# Editing a minibinder against a hemerythrin-like protein

The starting design was a 69-residue minibinder that set two helices and their connecting loop against the helices of its target, a hemerythrin-like domain-containing protein from Betaproteobacteria. All structures and binding outcomes here were computed rather than measured.

Target: MNPVGKLCWQREFETGIGEIDLQHRTLLKLFNKVNLELREDSSSAVWERILHELLGYALYHFWCEEDLARQYGYDQEKHTDATAHFDEHLSFAETINDLRARLRAGERLAKATLIDFLRDWLARHITDSDQWLVAHILEKQRLAGERIAASARTQA

Starting binder: MSEEELRRELKIDAIVAALAGGVELKGATKDTVKRFMRYYIERFIGKDLSEEEKEEIAEEIARELEEKL

Backbone model:
């Protein structure tokens, strides 16, 4: 069976920070795995495993991005953009936790509820918010390199 | 669910999350792992846990993961 809505890597997803790009590829693989494994009649145990695995890796990735943002002053110099970015991470987590709570309350969840949310969220976040963060980091790295080069010239 | 069962479930959840990022945590210090665990607990496991409880759980998990890494 050819899964409808498979999310394939696109050139627009590339950020230029290797660690971040690797994590994004892992998230896409995880999404495609979820889309393949989750069925309309999946048990609550299957749902719990899927949501837990998804949330765990997403949290690690979000932590890495927020740590980089602080390391490069994104949260200070681009405060409004950084706040919006971190709020997207929190909103993702709140959505998944809401699904977990509904599942634990005995609600049967529709596969489309999770899959449509993930597809839209991942593509939008990677191509927008993450690009702004990475652009800031790359600019900081470039300026640092210029300062080092300028310092070397003045020591002669 | 008893407090001990809840604490054990939180510990298991956090260990699974850390193992999911295991390649990225290779060579990480205990402090780095603990900072991630605090982020994880704060956002996605903990209810209204006190700051002391969050610190204790994060420290325990970081110590256990250090022994395995």
């Amino acid at each position: 069976m050819n899964p409808v809505g498979k999310l394939c890597w696109q050139r627009e997803f590339e950020t230029g920070i290797g660690e971040i790009d690797l994590q994004h590829r892992t998230l896409l693989k995880l999404f495609n795995k979820v889309n393949l494994e989750l069925r309309e009649d999946s048990s609550s145990a299957v749902w719990e495993r899927i949501l837990h695995e998804l949330l765990g890796y997403a949290l690690y990735h979000f932590w890495c991005e927020e740590d980089l943002a602080r390391q490069y002053g994104y949260d200070q110099e681009k405060h409004t953009d950084a706040t919006a970015h971190f709020d997207e991470h929190l909103s993702f987590a709140e959505t998944i936790n809401d699904l977990r709570a509904r599942l634990r309350a005995g609600e049967r969840l529709a596969k489309a509820t999770l899959i449509d949310f993930l597809r839209d969220w991942l593509a939008r976040h990677i191509t927008d918010s993450d690009q702004w963060l990475v652009a800031h980091i790359l600019e900081k790295q470039r300026l640092a390199g210029e300062r080092i080069a300028a310092s070397a010239r003045t020591q002669a | 669910m008893s407090e001990e069962e809840l604490r054990r479930e939180l510990k298991i959840d956090a260990i699974v999350a850390a193992l999911a990022g295991g390649v990225e945590l290779k060579g990480a210090t205990k402090d780095t792992v603990k900072r991630f665990m605090r982020y994880y607990i704060e956002r996605f496991i903990g209810k209204d846990l006190s700051e002391e409880e969050k610190e204790e759980i994060a420290e325990e998990i970081a110590r256990e993961l250090e022994e395995k890494l």

From binder helix 2, Phe36, Tyr39, Tyr40 and Phe44 covered a hydrophobic patch around target Leu59 and Trp63, while Arg35 and Arg43 formed salt bridges with target Asp67 and Glu66, respectively. The loop's Glu24 and Leu25 lay against target Tyr60. On helix 1, Val16 met target His52 and Asp13 paired with target Arg100.

Each round edited the working design, meaning the best so far, and was judged against it. Edits always name binder residues.

## Round 1: Y39L+F44I

Tyr39 touched target Leu59, Phe62 and Trp63 and hydrogen-bonded to Glu66; Phe44 touched target Leu55, Leu59 and Ala93. By the model's reckoning, the variant was a far weaker binder. No reliable pose emerged. Smaller aliphatic side chains may have covered the patch poorly, but neither edit was isolated.

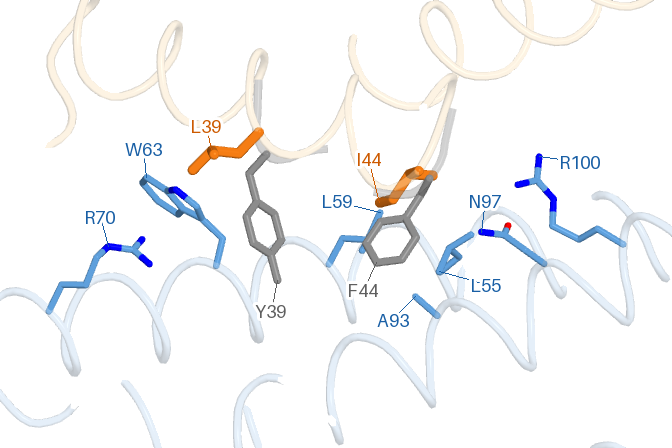
F44I and Y39L laid onto the earlier pose, old side chains gray and new ones orange, with target Leu55, Leu59, Trp63 and Ala93 in blue. Throughout, dashed lines are the polar contacts of just the one model drawn; some don't hold up in repeat predictions, and the text doesn't count them.

## Round 2: L25V+F36L

Leu25 and Phe36 both rested on target Tyr60, and Phe36 also reached target Trp63. Predicted binding showed a large loss, and the binder could not be placed with confidence. Shrinking both residues plausibly left target Tyr60 poorly supported.

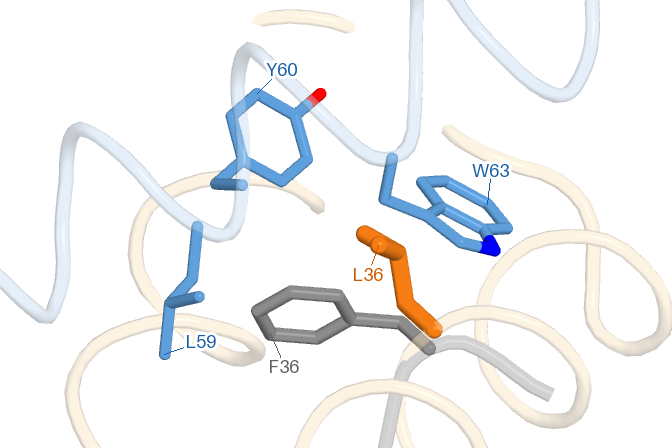
F36L laid onto the earlier pose, with target Leu59, Tyr60 and Trp63.

## Round 3: V16L+E24L+Y39A+F44M

Val16 touched target His52, Glu24 hydrogen-bonded to target Tyr57, and both aromatics covered the hydrophobic patch. Computed binding moved sharply downward, leaving no dependable pose. Removing Tyr39's ring and Glu24's carboxylate could each have contributed.

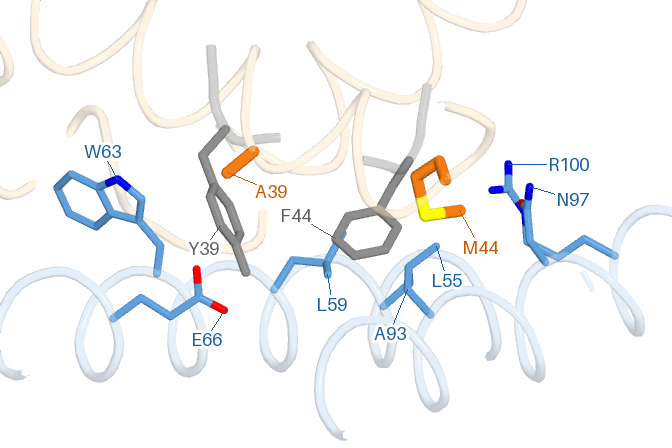
F44M and Y39A with target Leu55, Leu59, Trp63 and Glu66.

## Round 4: A20V+G21V

On helix 1, Ala20 only grazed target Tyr57, and Gly21 had no lasting contact. Modelled target engagement improved greatly, and this became the working design.

Val20 now packed against target Glu53, and Val21 against target Tyr57 and Tyr60, although Arg35 lost its salt bridge. Together the valines probably filled space that alanine and glycine had left empty, burying more nonpolar surface.

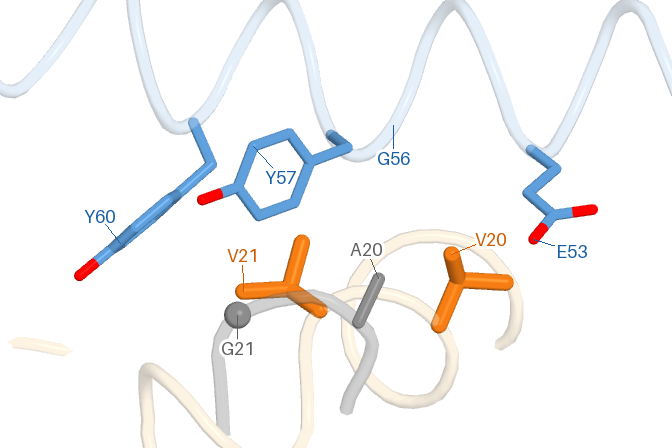
G21V and A20V with target Glu53, Gly56, Tyr57 and Tyr60.

## Round 5: D13H+F44L

In the new working design, Asp13 hydrogen-bonded to target His52 and paired with Arg100, while Phe44 merely brushed target Asn97. The edits were predicted to reduce affinity. Both replacements made only glancing contacts. Losing the aspartate's interactions likely outweighed the return of Arg35's salt bridge.

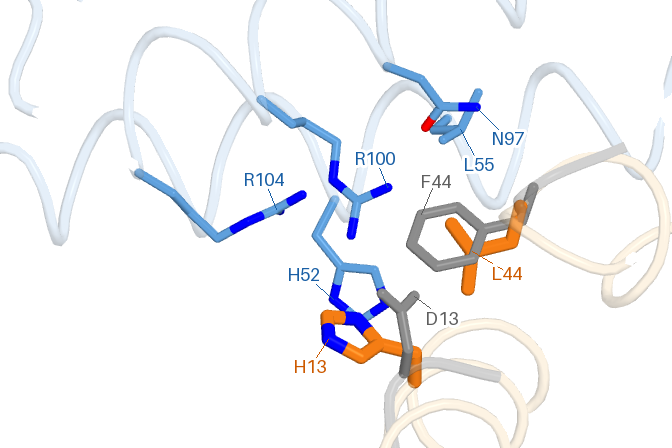
D13H and F44L with target His52, Leu55, Asn97 and Arg100.

## Round 6: E24K+R43N

Glu24 lay against target Tyr57 and Tyr60, hydrogen-bonding to the former; Arg43 touched target Leu59 and paired with Glu66. The model judged this a far weaker binder and gave no trustworthy pose. Lysine reversed a charge and asparagine could not form a salt bridge, so two polar anchors may have failed together.

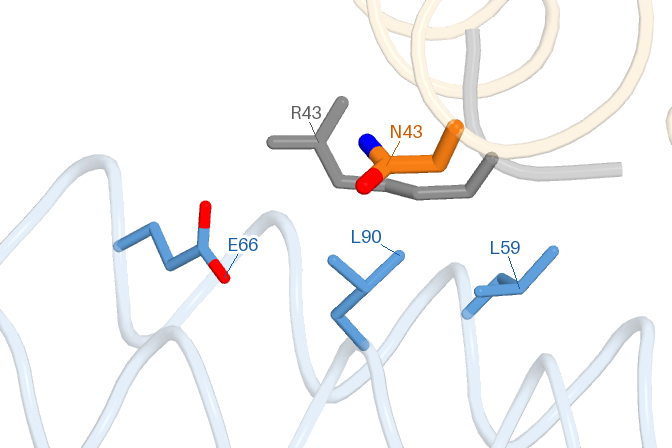
R43N with target Leu59, Glu66 and Leu90.

## Round 7: D13A+E24K

Asp13 held target His52 and Arg100, and Glu24 held target Tyr57. The result for computed binding was a large loss. Ala13 had no stable partner, Lys24 skimmed target Thr26 and Tyr57, and the binder shifted, with Phe44 replacing Tyr39 and Arg43 against target Leu59. The two acids had perhaps helped fix its position.

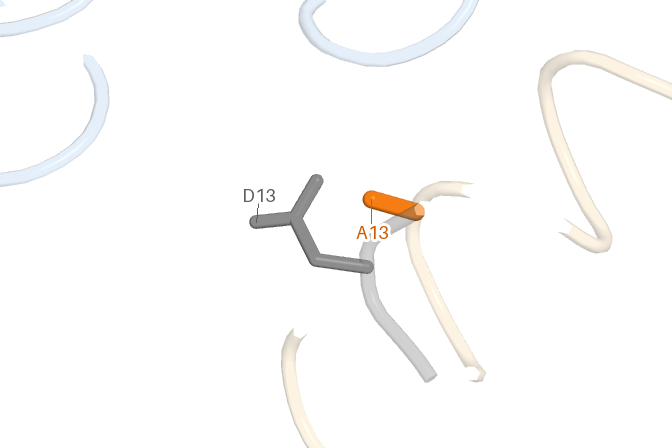
D13A, with the old binder laid onto the new pose.

## Round 8: E9L+E24I

Glu9, on helix 1, grazed target Arg104, and Glu24 engaged target Tyr57 and Tyr60. Predicted binding fell steeply. Leu9 made no lasting contact, while Ile24 kept the tyrosine packing without the hydrogen bond. Packing alone seemed insufficient there, although Asp13 and Arg43 also lost contacts.

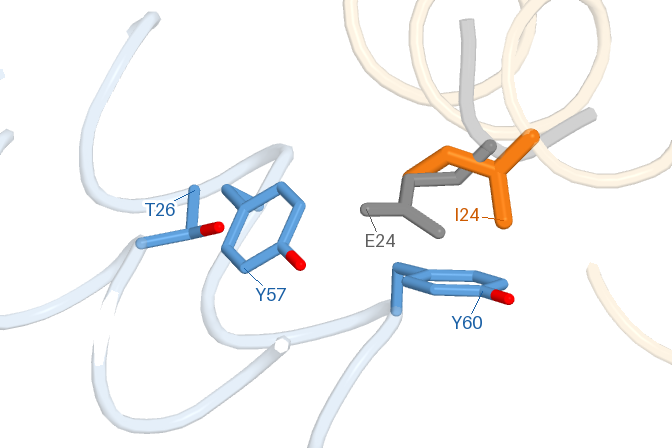
E24I with target Thr26, Tyr57 and Tyr60.

## Round 9: E24R+Y39L+Y40S+F44R

Glu24 bonded to target Tyr57, Tyr39 and Tyr40 covered target Leu59, and Phe44 brushed target Asn97. Modelled engagement was greatly reduced, with no convincing pose. Stripping three rings from helix 2 while reversing a loop charge probably disrupted too much of the interface.

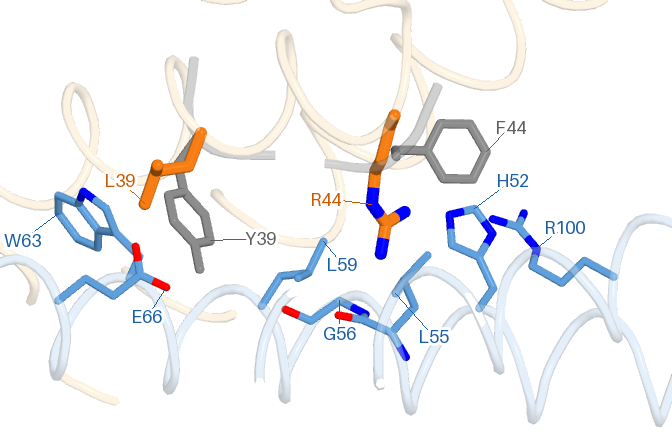
Y39L and F44R laid onto the earlier pose, with target Leu55, Leu59, Trp63 and Glu66.

## Round 10: V20R+E24W

Val20 rested on target Glu53, and Glu24 on target Tyr57 and Tyr60. The prediction marked the edits as strongly affinity-reducing. Arg20 scarcely met target His52 and Glu53, forming no salt bridge. Trp24 packed against target Gly56 and both tyrosines without a hydrogen bond. Extra bulk apparently could not replace the lost interactions, even with Arg35's bridge restored.

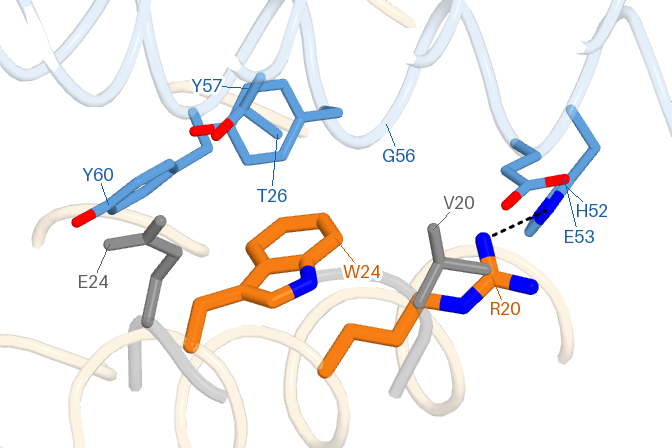
E24W and V20R with target His52, Glu53, Gly56, Tyr57 and Tyr60.

## Round 11: V16S+F44V

Val16 packed against target His52, while Phe44 hardly reached target Asn97. By the model's reckoning, the variant was a stronger binder, and it became the working design.

Ser16 lightly touched target His52, Val44 grazed target Leu55, Leu59, Asn97 and Arg100, and Arg35 regained target Asp67. Smaller side chains may have let the helices settle better; the restored bridge alone was a poor explanation, having also appeared in losing variants.

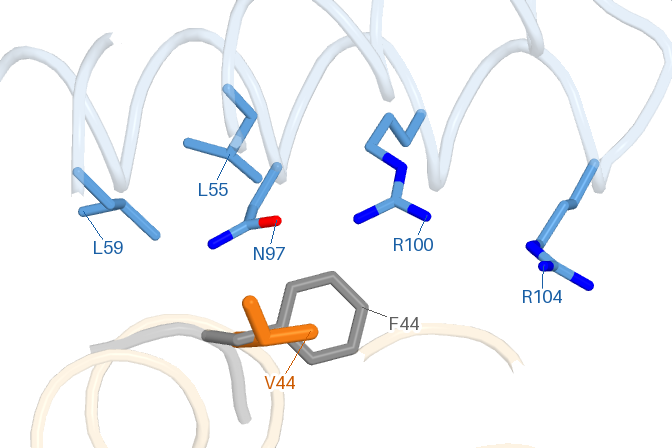
F44V with target Leu55, Leu59, Asn97 and Arg100.

## Round 12: L6R+D13E

Leu6, on helix 1, had no stable target contact. Asp13 engaged target His52 and Arg100 but sat near the target's like-charged Glu48. Predicted binding showed a loss. Glu13 kept the salt bridge but gave up the histidine hydrogen bonds, while Ser16 gained one. Val21 also left target Tyr57, which may have mattered.

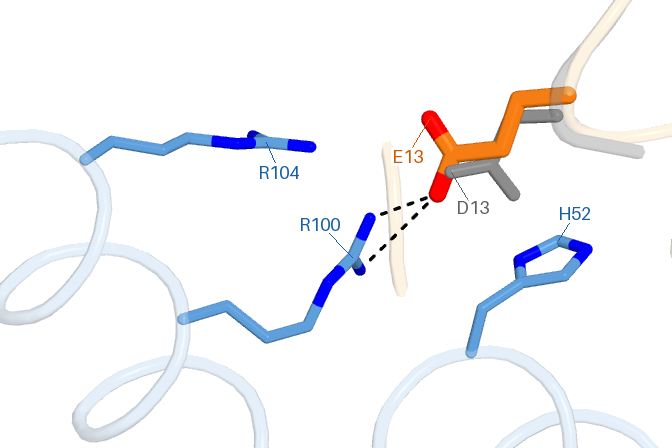
D13E with target His52, Arg100 and Arg104.

## Round 13: D13V+A17K

Asp13 bonded to target His52 and Arg100; Ala17, a helical turn away, skimmed target His52 and Gly56. Computed binding dropped sharply. Both replacements packed against target His52, and Lys17 also hydrogen-bonded to that residue's backbone and met target Gly56. These gains seemingly failed to repay the lost salt bridge, though lysine could have carried its own cost.

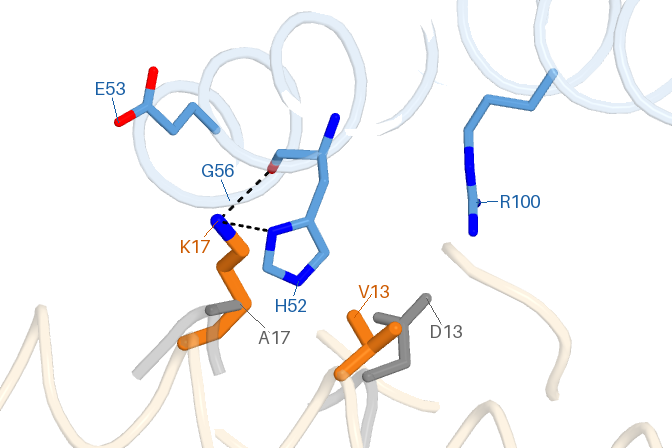
A17K and D13V with target His52, Gly56 and Arg100.

## Round 14: I12P+A28K+D31E+I45A

Ile12 in helix 1, Asp31 in helix 2, and loop residues Ala28 and Ile45 all lacked lasting target contacts. Modelled engagement improved, and all four edits entered the working design.

Only Lys28 reached the target, brushing its Tyr60, so the contacts did not explain the gain. Proline usually destabilizes helices, and this grouped result did not show that Pro12 itself helped.

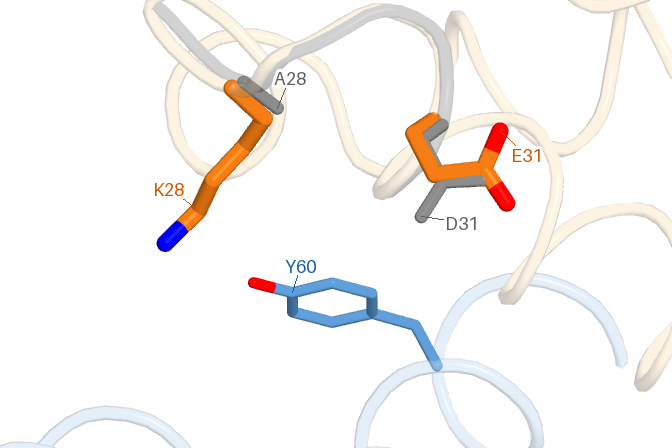
A28K and D31E with target Tyr60.

## Round 15: S16I+E24D+L25V+R35Q

Ser16 grazed target His52, Glu24 bonded to target Tyr57, Leu25 touched target Tyr60, and Arg35 met target Trp63 and Asp67. The set was predicted to reduce affinity greatly. Ile16 and Val25 kept similar contacts, but Asp24 retained only target Tyr60 and Gln35 only target Trp63. Aspartate was probably too short for the hydrogen bond, and glutamine lacked the charge for a salt bridge.

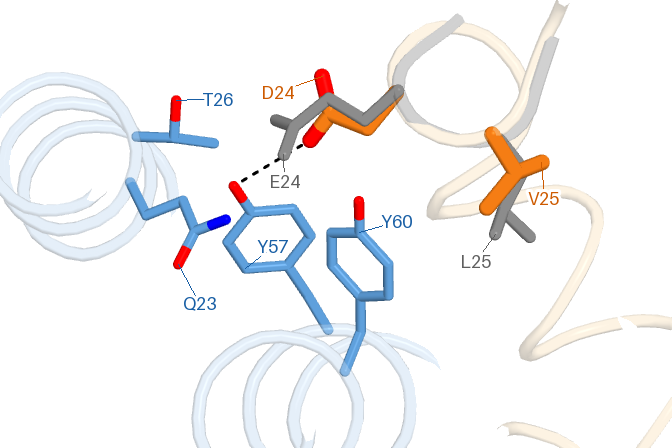
E24D and L25V with target Gln23, Thr26, Tyr57 and Tyr60.

## Round 16: E24Q+Y40W

Glu24 engaged target Tyr57 and Tyr60, and Tyr40 lay on target Leu59. The model rated the variant a weaker binder. Trp40 kept the leucine contact while Phe36 lost it, Gln24 lost target Tyr57, and hydrogen bonds around target His52 rearranged. Because glutamine matches glutamate in length, this hinted that charge mattered at position 24.

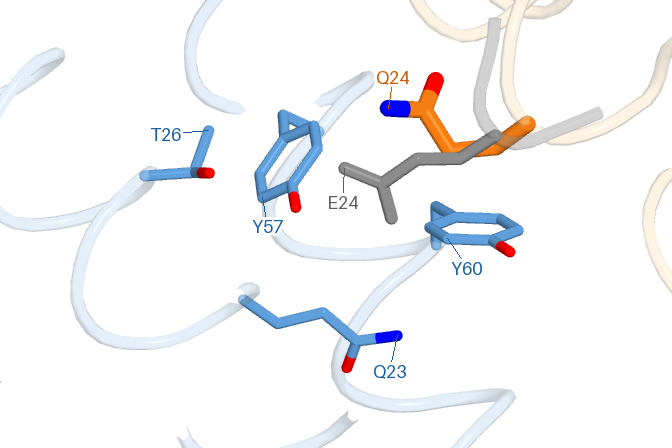
E24Q with target Gln23, Thr26, Tyr57 and Tyr60.

## Round 17: E24L+T32V

Glu24 hydrogen-bonded to target Tyr57, and Thr32 on helix 2 touched target Trp63. Computed binding showed a large loss. Both replacements preserved their packing, but the hydrogen bond vanished, and Asp13, Val20 and Phe36 lost contacts too. The missing carboxylate was again a likely cause.

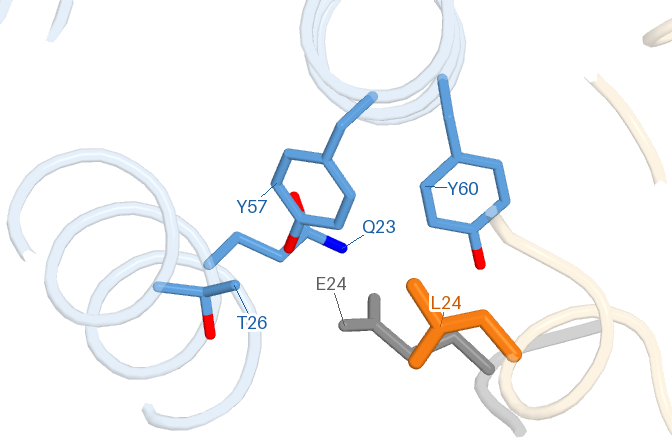
E24L with target Gln23, Thr26, Tyr57 and Tyr60.

## Round 18: D13E+I61V

Asp13 held target His52 and Arg100, whereas Ile61 on helix 3 had no stable target partner. Predicted binding stayed about level, and the edits were not kept. Glu13 retained the salt bridge while Ser16 took over hydrogen bonding to target His52, which may have compensated.

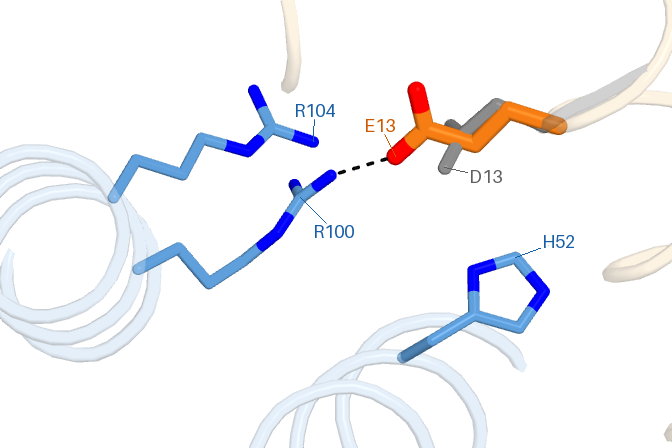
D13E with target His52, Arg100 and Arg104.

## Round 19: L6R+E53V

Neither Leu6 nor the binder's own Glu53, on helix 3, consistently touched the target. Modelled engagement was comparable, and the working design stood. The replacements also stayed off the interface, the likely reason, although Phe36 lost target Leu59. L6R and D13E had thus each appeared in a neutral variant, leaving their joint loss in round 12 hard to assign.

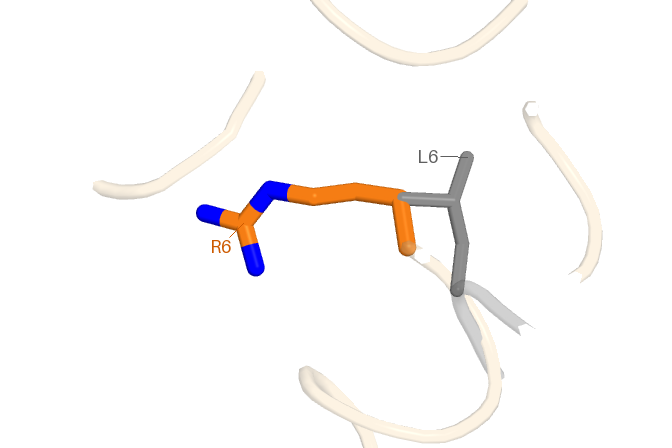
L6R, with no target residue close enough to draw.

## The final design

The best design came from round 14 and carried I12P+V16S+A20V+G21V+A28K+D31E+F44V+I45A. It was predicted to bind far better than the start, with a confidently modelled interface.

Final binder: MSEEELRRELKPDAISAALVVGVELKGKTKETVKRFMRYYIERVAGKDLSEEEKEEIAEEIARELEEKL

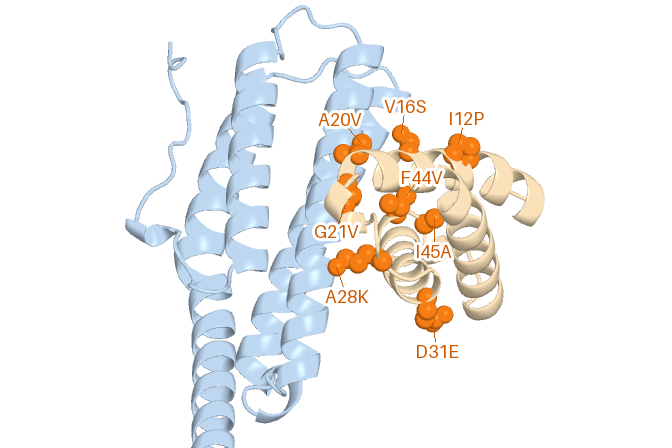
The final complex, target pale blue and binder pale orange, with side chains changed from the start as orange spheres.

## What this target wants from a binder

The predictions favored a hydrophobic center bordered by specific polar contacts, though every round combined edits, so single-position preferences remain inferences. The largest gain came from compact nonpolar valines at binder positions 20 and 21, against target Glu53, Tyr57 and Tyr60. Leu25, Thr32 and the aromatic Phe36, Tyr39 and Tyr40 completed the cover over target Leu59, Tyr60 and Trp63.

Around that center, the predictions favored glutamate at 24 for target Tyr57: every variant replacing it fared worse, whether the substitute was shorter, neutral, hydrophobic or positive. They also favored an acid at 13 for target Arg100, with aspartate the safer choice, and arginines at 35 and 43 for target Asp67 and Glu66. Positions 16 and 44 accepted the smaller serine and valine together.

The changes to avoid, by these predictions, were shrinking the central aromatics, trading a salt bridge or Glu24's hydrogen bond for packing alone, and possibly placing long positive side chains at 17 or 20.